User: A valine lies in the middle of the site on my target, a STAS domain-containing protein, with nanobody loops gathered around it.

Target: MDATPPLLTVASRLLGDTVRLISVCGEVDVTTGPQLDSALAQAWTPPSPCALLVDLGNTTFFGSSGLRCLLTADHEARTHGATFGVCNPSRPALRALKAAALDGVFPLYTTTSAALAHHTP

Starting nanobody: QVQLVESGGGVVQAGGSLRLSCAASGSSGEILRMAWYRQAPGNVRRLVAAISAYYDITNYEDSVRGRFTISRDNAENTVSLQMNSLKPEDTAIYYCNVITWDVSEAKTGDSWGQGTQVTVSS

A model of the two together, with the target as the first chain:
């Protein structure tokens, strides 16, 4: 049994058949980025949501690999006719978004409740 | 890859208006964001205003909020900056900036214009 906690944990919930909420916990770097990519790609598993939200509140490290994951997910949402947003960014995640000038590229919410209110009819 | 052509700079008296324009061309990924930066003599280049390509999210430097308006023409990949109530401290070289996303390479691109001078005399 491996007692060491994983570097990255990604949870997916479909809320009311309309919003896919992806909750990211831990470190997003070149090593864990593929795990996040896979989770985001699977967000479109039926029933397909009309919105994809990524909660970064429990991220402890967020590098350029994470930024690329978000950009890929934003693009994929548009091909599905869905909206995209990032919510509850941790200090590392927010710093990475701002440093790359990506904090204004897609919707960014300070809380998950604000994001849900915006993306839920 | 992306070529940026700026226009609209010039000399204007305080209280006047100018409209800057920047057209993006060339084969590239998706445009994610278009922006205007400025650099006054002896200072670092600073963000003035930005607009996202898909969500119409705008951001303004505090000193220009309410006086400057950024807008985008989706059909022409053109960003404009309407500058009203100009002050001498707005004197600077204004640069167009574009951030792109290449889906196939999973890479961002960062492109800059050559700059256009804005001079506000009192």
């Amino acid at each position: 049994m491996d007692a060491t906690p994983p570097l990255l944990t990604v949870a997916s919930r479909l809320l009311g058949d309309t919003v896919r909420l992806i909750s990211v916990c831990g470190e997003v770097d070149v090593t864990t980025g593929p795990q996040l990519d896979s989770a985001l790609a699977q967000a479109w598993t039926p029933p397909s949501p009309c919105a994809l939200l990524v909660d970064l509140g429990n991220t402890t490290f967020f590098g350029s690999s994470g930024l690329r994951c978000l950009l890929t997910a934003d693009h994929e949402a548009r091909t599905h006719g869905a909206t995209f947003g990032v919510c509850n960014p941790s200090r590392p995640a927010l710093r990475a978004l701002k440093a790359a000038a990506l904090d204004g590229v897609f919707p960014l919410y300070t809380t998950t409740s604000a994001a849900l209110a915006h993306h839920t009819p | 890859q992306v070529q940026l052509v700026e226009s609209g700079g010039g000399v204007v008296q305080a209280g006047g208006s100018l409209r800057l324009s920047c057209a993006a061309s060339g084969s590239s990924g998706e445009i994610l964001r278009m922006a205007w930066y400025r650099q006054a003599p002896g200072n670092v280049r600073r963000l003035v205003a930005a607009i996202s390509a898909y969500y119409d999210i705008t951001n303004y430097e505090d000193s220009v909020r309410g006086r400057f308006t950024i807008s985008r023409d989706n059909a022409e990949n053109t960003v404009s900056l309407q500058m009203n109530s100009l002050k001498p401290e707005d004197t600077a070289i204004y640069y167009c900036n574009v951030i792109t996303w290449d889906v196939s390479e999973a890479k961002t691109g960062d492109s800059w214009g050559q700059g256009t001078q804005v001079t506000v005399s009192s």

How do they meet?

Advisor: Every structure and outcome here is a computed prediction, untested by experiment. That valine, target V105, touches binder L32, R33 and S52. CDR2 also reaches target D74, F106 and P107, while CDR3 lies against the helix bearing L71 and H75. Numbering is sequential along each chain, without an antibody scheme.

User: What does the binder mutation Y54→Q do in the first round?

Advisor: Y54 rests against target R78. Replacing it greatly reduces predicted binding. The nanobody adopts another pose, with Q54 hydrogen-bonding to target S65, so the ring may help hold the original orientation.

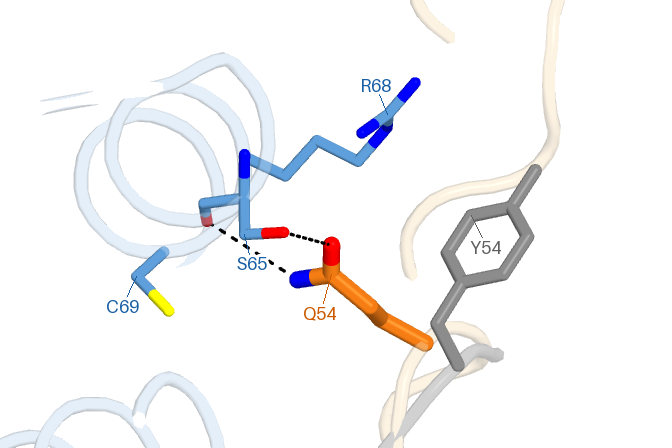
Y54→Q in the new pose near target S65 and R68, with the old side chain gray, the new orange and target residues blue. Throughout, dashed lines are the polar contacts of just the one model drawn; the discussion ignores those that don't recur across predictions.

User: And S52→N?

Advisor: S52, in CDR2, touches target V105. This mutation is predicted to impair binding severely. No reliable pose emerges, perhaps because asparagine needs more room.

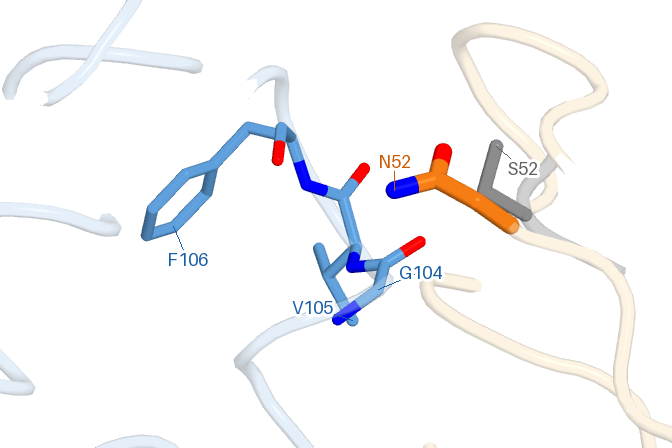
S52→N overlaid on the earlier pose, near target G104 and V105.

User: What about A53→V?

Advisor: A53, also in CDR2, makes no consistent target contact. Predicted binding is improved, and this becomes the running best. Valine makes none either, so any effect is presumably indirect, perhaps through loop shape.

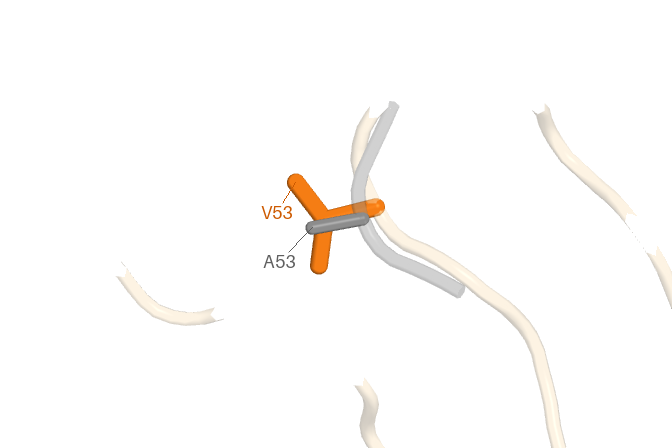
A53→V, with no target residue close enough to draw.

User: L32→F + Y55→H?

Advisor: L32 in CDR1 touches target V105; Y55 in CDR2 hydrogen-bonds to target D74 and lies against F106 and P107. Predicted binding is sharply reduced. H55 keeps those partners and F32 adds target L71, but binder R33 loses V105 and binder E30 loses its hydrogen bond to target H75. Either mutation could be responsible.

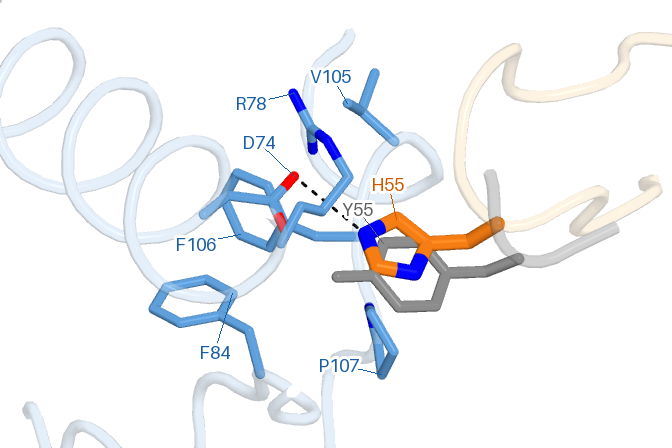
Y55→H near target D74, F106 and P107.

User: How does Y55→S fare?

Advisor: It removes the ring spanning target D74, F106 and P107. Predicted binding is greatly reduced, with no dependable pose. Serine is probably too short to bridge them.

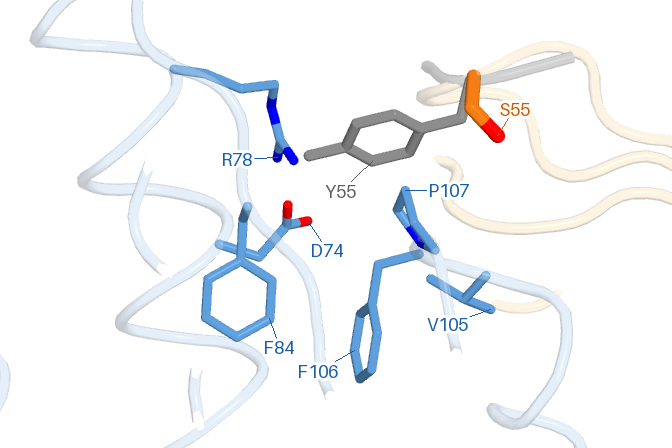
Y55→S overlaid on the earlier pose, near target D74 and P107.

User: And S52→A?

Advisor: This deletes a hydroxyl beside target V105, and is predicted to impair binding. Alanine still touches V105, so the contacts leave the loss unexplained.

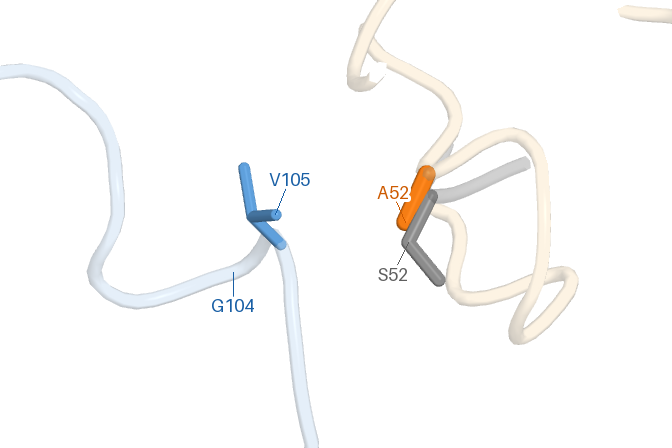
S52→A beside target G104 and V105.

User: What happens with E30→S + W101→F?

Advisor: E30 in CDR1 hydrogen-bonds to target H75 and forms a salt bridge with R78; W101 in CDR3 covers target R68, L71 and T72. Predicted binding is essentially unchanged, so neither mutation is kept. S30 disengages, while F101 retains L71 and T72. The salt bridge may be dispensable, unless the two changes offset each other.

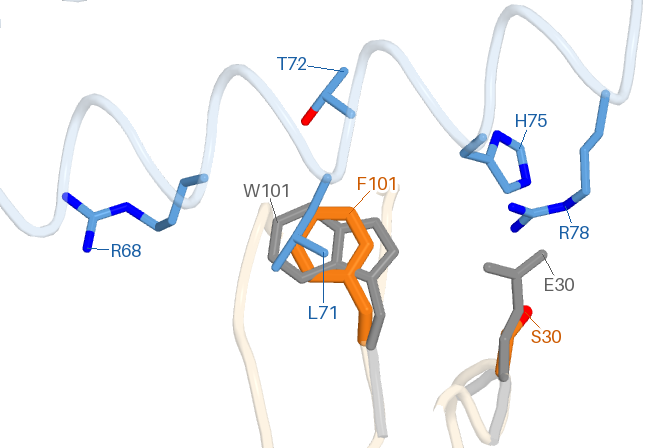
E30→S + W101→F near target L71, T72, H75 and R78.

User: I57→V + I99→M?

Advisor: I57 in CDR2 meets target F106 and P107, and I99 in CDR3 meets target A101. The pair is predicted to improve binding and joins the running best. V57 keeps P107, M99 reaches target V105, and binder N59 gains a hydrogen bond to the target backbone at D103. Flexible methionine may suit this hydrophobic patch, though neither mutation is tested alone.

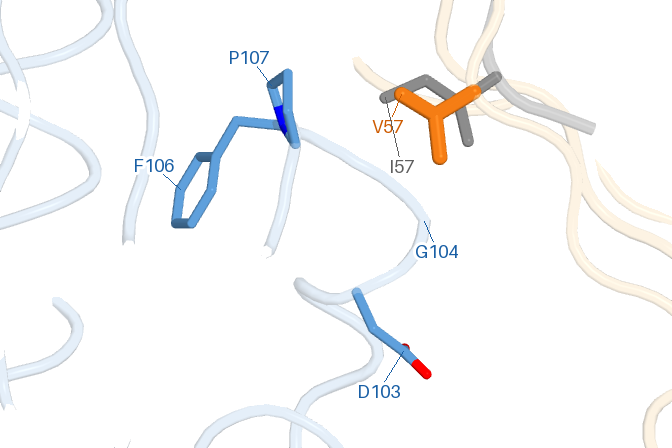
I57→V near target D103, G104, F106 and P107.

User: What does a round with S52→A + W101→F give?

Advisor: S52 now touches target V105 and shares a backbone hydrogen bond with G104; W101 contacts target L71, T72 and H75. Predicted binding is reduced. A52 loses the hydrogen bond and F101 loses T72. Its earlier result makes alanine the likelier cause.

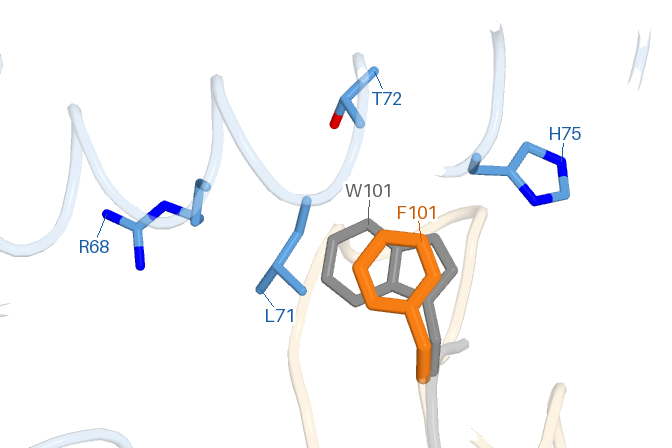
W101→F near target L71, T72 and H75.

User: And Y54→S + Y55→F?

Advisor: Y54 leans on target R78, while Y55 hydrogen-bonds to target D74 and the F84 backbone. Predicted binding is heavily reduced. The pose changes, placing F55 around target P34 and C69 and leaving S54 just grazing target R68. One or both tyrosines probably anchor the original arrangement.

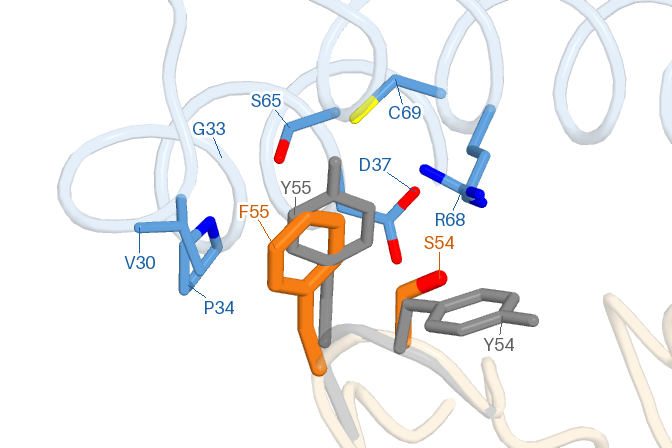
Y54→S + Y55→F in the new pose, near target P34, R68 and C69.

User: S52→L + N59→H?

Advisor: S52 and N59 hydrogen-bond to the target backbone at G104 and D103, respectively. Together the mutations are predicted to impair binding badly, and no convincing pose remains. Leucine may crowd position 52, though histidine could contribute.

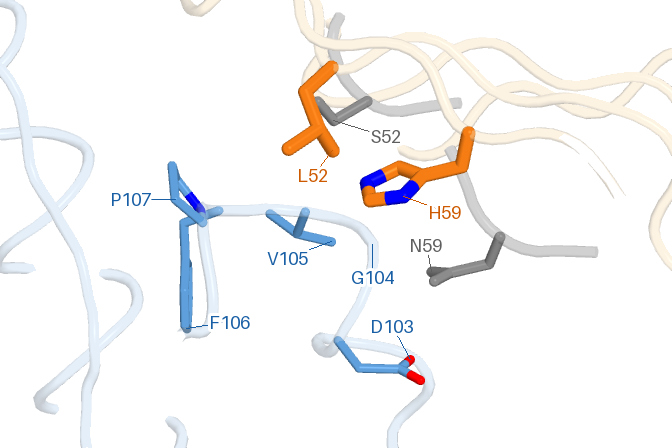
S52→L + N59→H near target D103, G104 and V105.

User: What about A106→W?

Advisor: Binder A106, in CDR3, sits against target R68. Predicted binding is much reduced. Tryptophan contacts target T72 instead, suggesting that it cannot fit where alanine does.

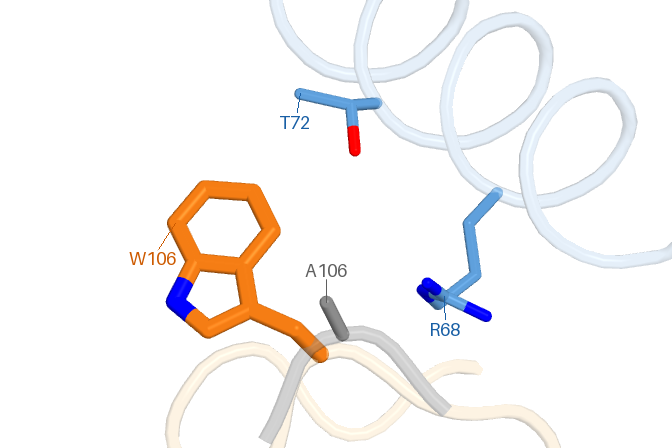
A106→W near target R68 and T72.

User: D56→P + W101→F?

Advisor: D56 in CDR2 has no stable target partner; W101 lies on target L71, T72 and H75. Predicted binding is improved, and both mutations carry forward. F101 keeps L71 and H75. P56 makes no lasting contact, but binder S52 gains a hydrogen bond to the target's V105 backbone. Proline may stiffen CDR2 favorably, although its contribution is not isolated.

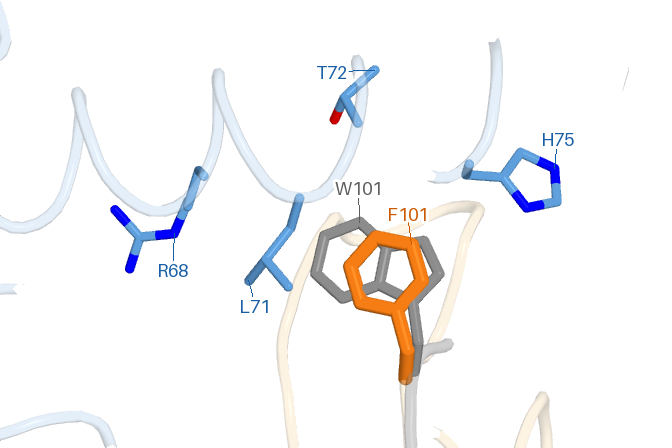
W101→F beside target L71, T72 and H75.

User: And Y55→F by itself?

Advisor: Y55 nestles among target T83, F106 and P107, hydrogen-bonding to D74 and the F84 backbone. Predicted binding is drastically reduced, with no trustworthy pose. Only the hydroxyl is removed, so its hydrogen bonds appear central.

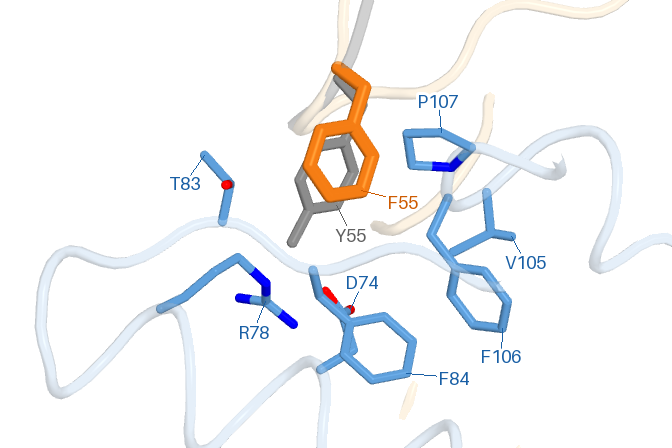
Y55→F overlaid on the earlier pose, near target D74 and F84.

User: How about R33→F + V103→I?

Advisor: R33 in CDR1 touches target G104 and V105, and V103 in CDR3 touches target H75. This pair is predicted to impair binding strongly. F33 adds target A101 and I103 adds target T72, but binder M99 loses V105. The new ring may displace methionine, though either mutation could be at fault.

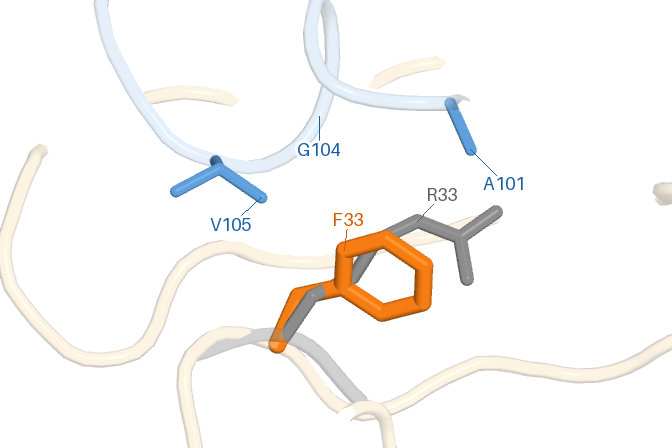
R33→F near target A101, G104 and V105.

User: Y54→K + Y55→R?

Advisor: These replace the tyrosines against target R78 and D74. Predicted binding is greatly reduced, and no pose is credible. Lysine may repel R78, and arginine, despite complementing D74's charge, probably cannot reproduce tyrosine's fit.

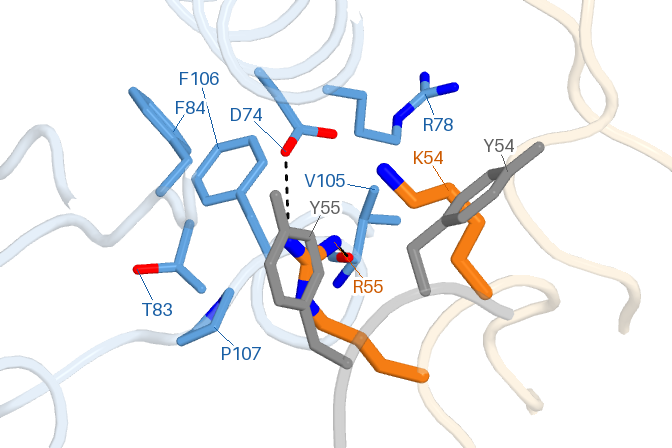
Y54→K + Y55→R overlaid on the earlier pose, near target D74 and R78.

User: Which design is best overall?

Advisor: The one carrying A53→V + D56→P + I57→V + I99→M + W101→F. Its predicted binding is greatly improved over the start, and its interface is modelled confidently.

Final nanobody: QVQLVESGGGVVQAGGSLRLSCAASGSSGEILRMAWYRQAPGNVRRLVAAISVYYPVTNYEDSVRGRFTISRDNAENTVSLQMNSLKPEDTAIYYCNVMTFDVSEAKTGDSWGQGTQVTVSS

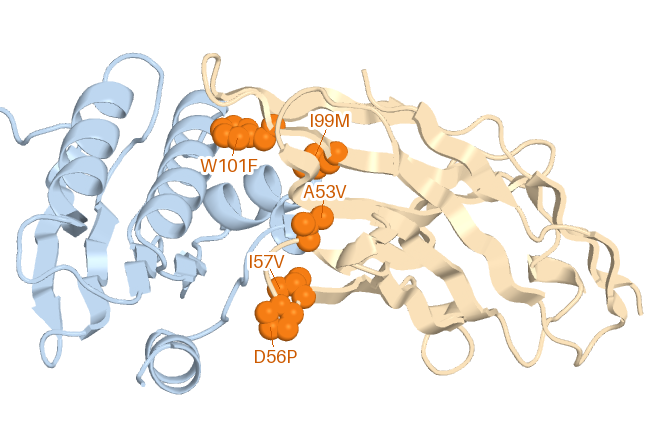
The final complex, with the target pale blue, the binder pale orange and mutated side chains as orange spheres.

User: What does this target want from a binder?

Advisor: Above all, the predictions favor tyrosine at binder position 55, with its ring against target F106 and P107 and its hydroxyl available to D74 and the F84 backbone. They also favor tyrosine at 54 against target R78, and a small serine at 52 beside target V105. Binder L32, R33 and M99 surround that valine, while hydrophobic F101 and V103 cover target L71 and H75. Binder V53 and P56 may help by shaping CDR2.

The predictions argue against replacing either tyrosine or adding bulk at binder positions 52 and 106. Phenylalanine at binder 32 or 33 also looks unfavorable despite its extra contacts, though that evidence comes only from paired mutations.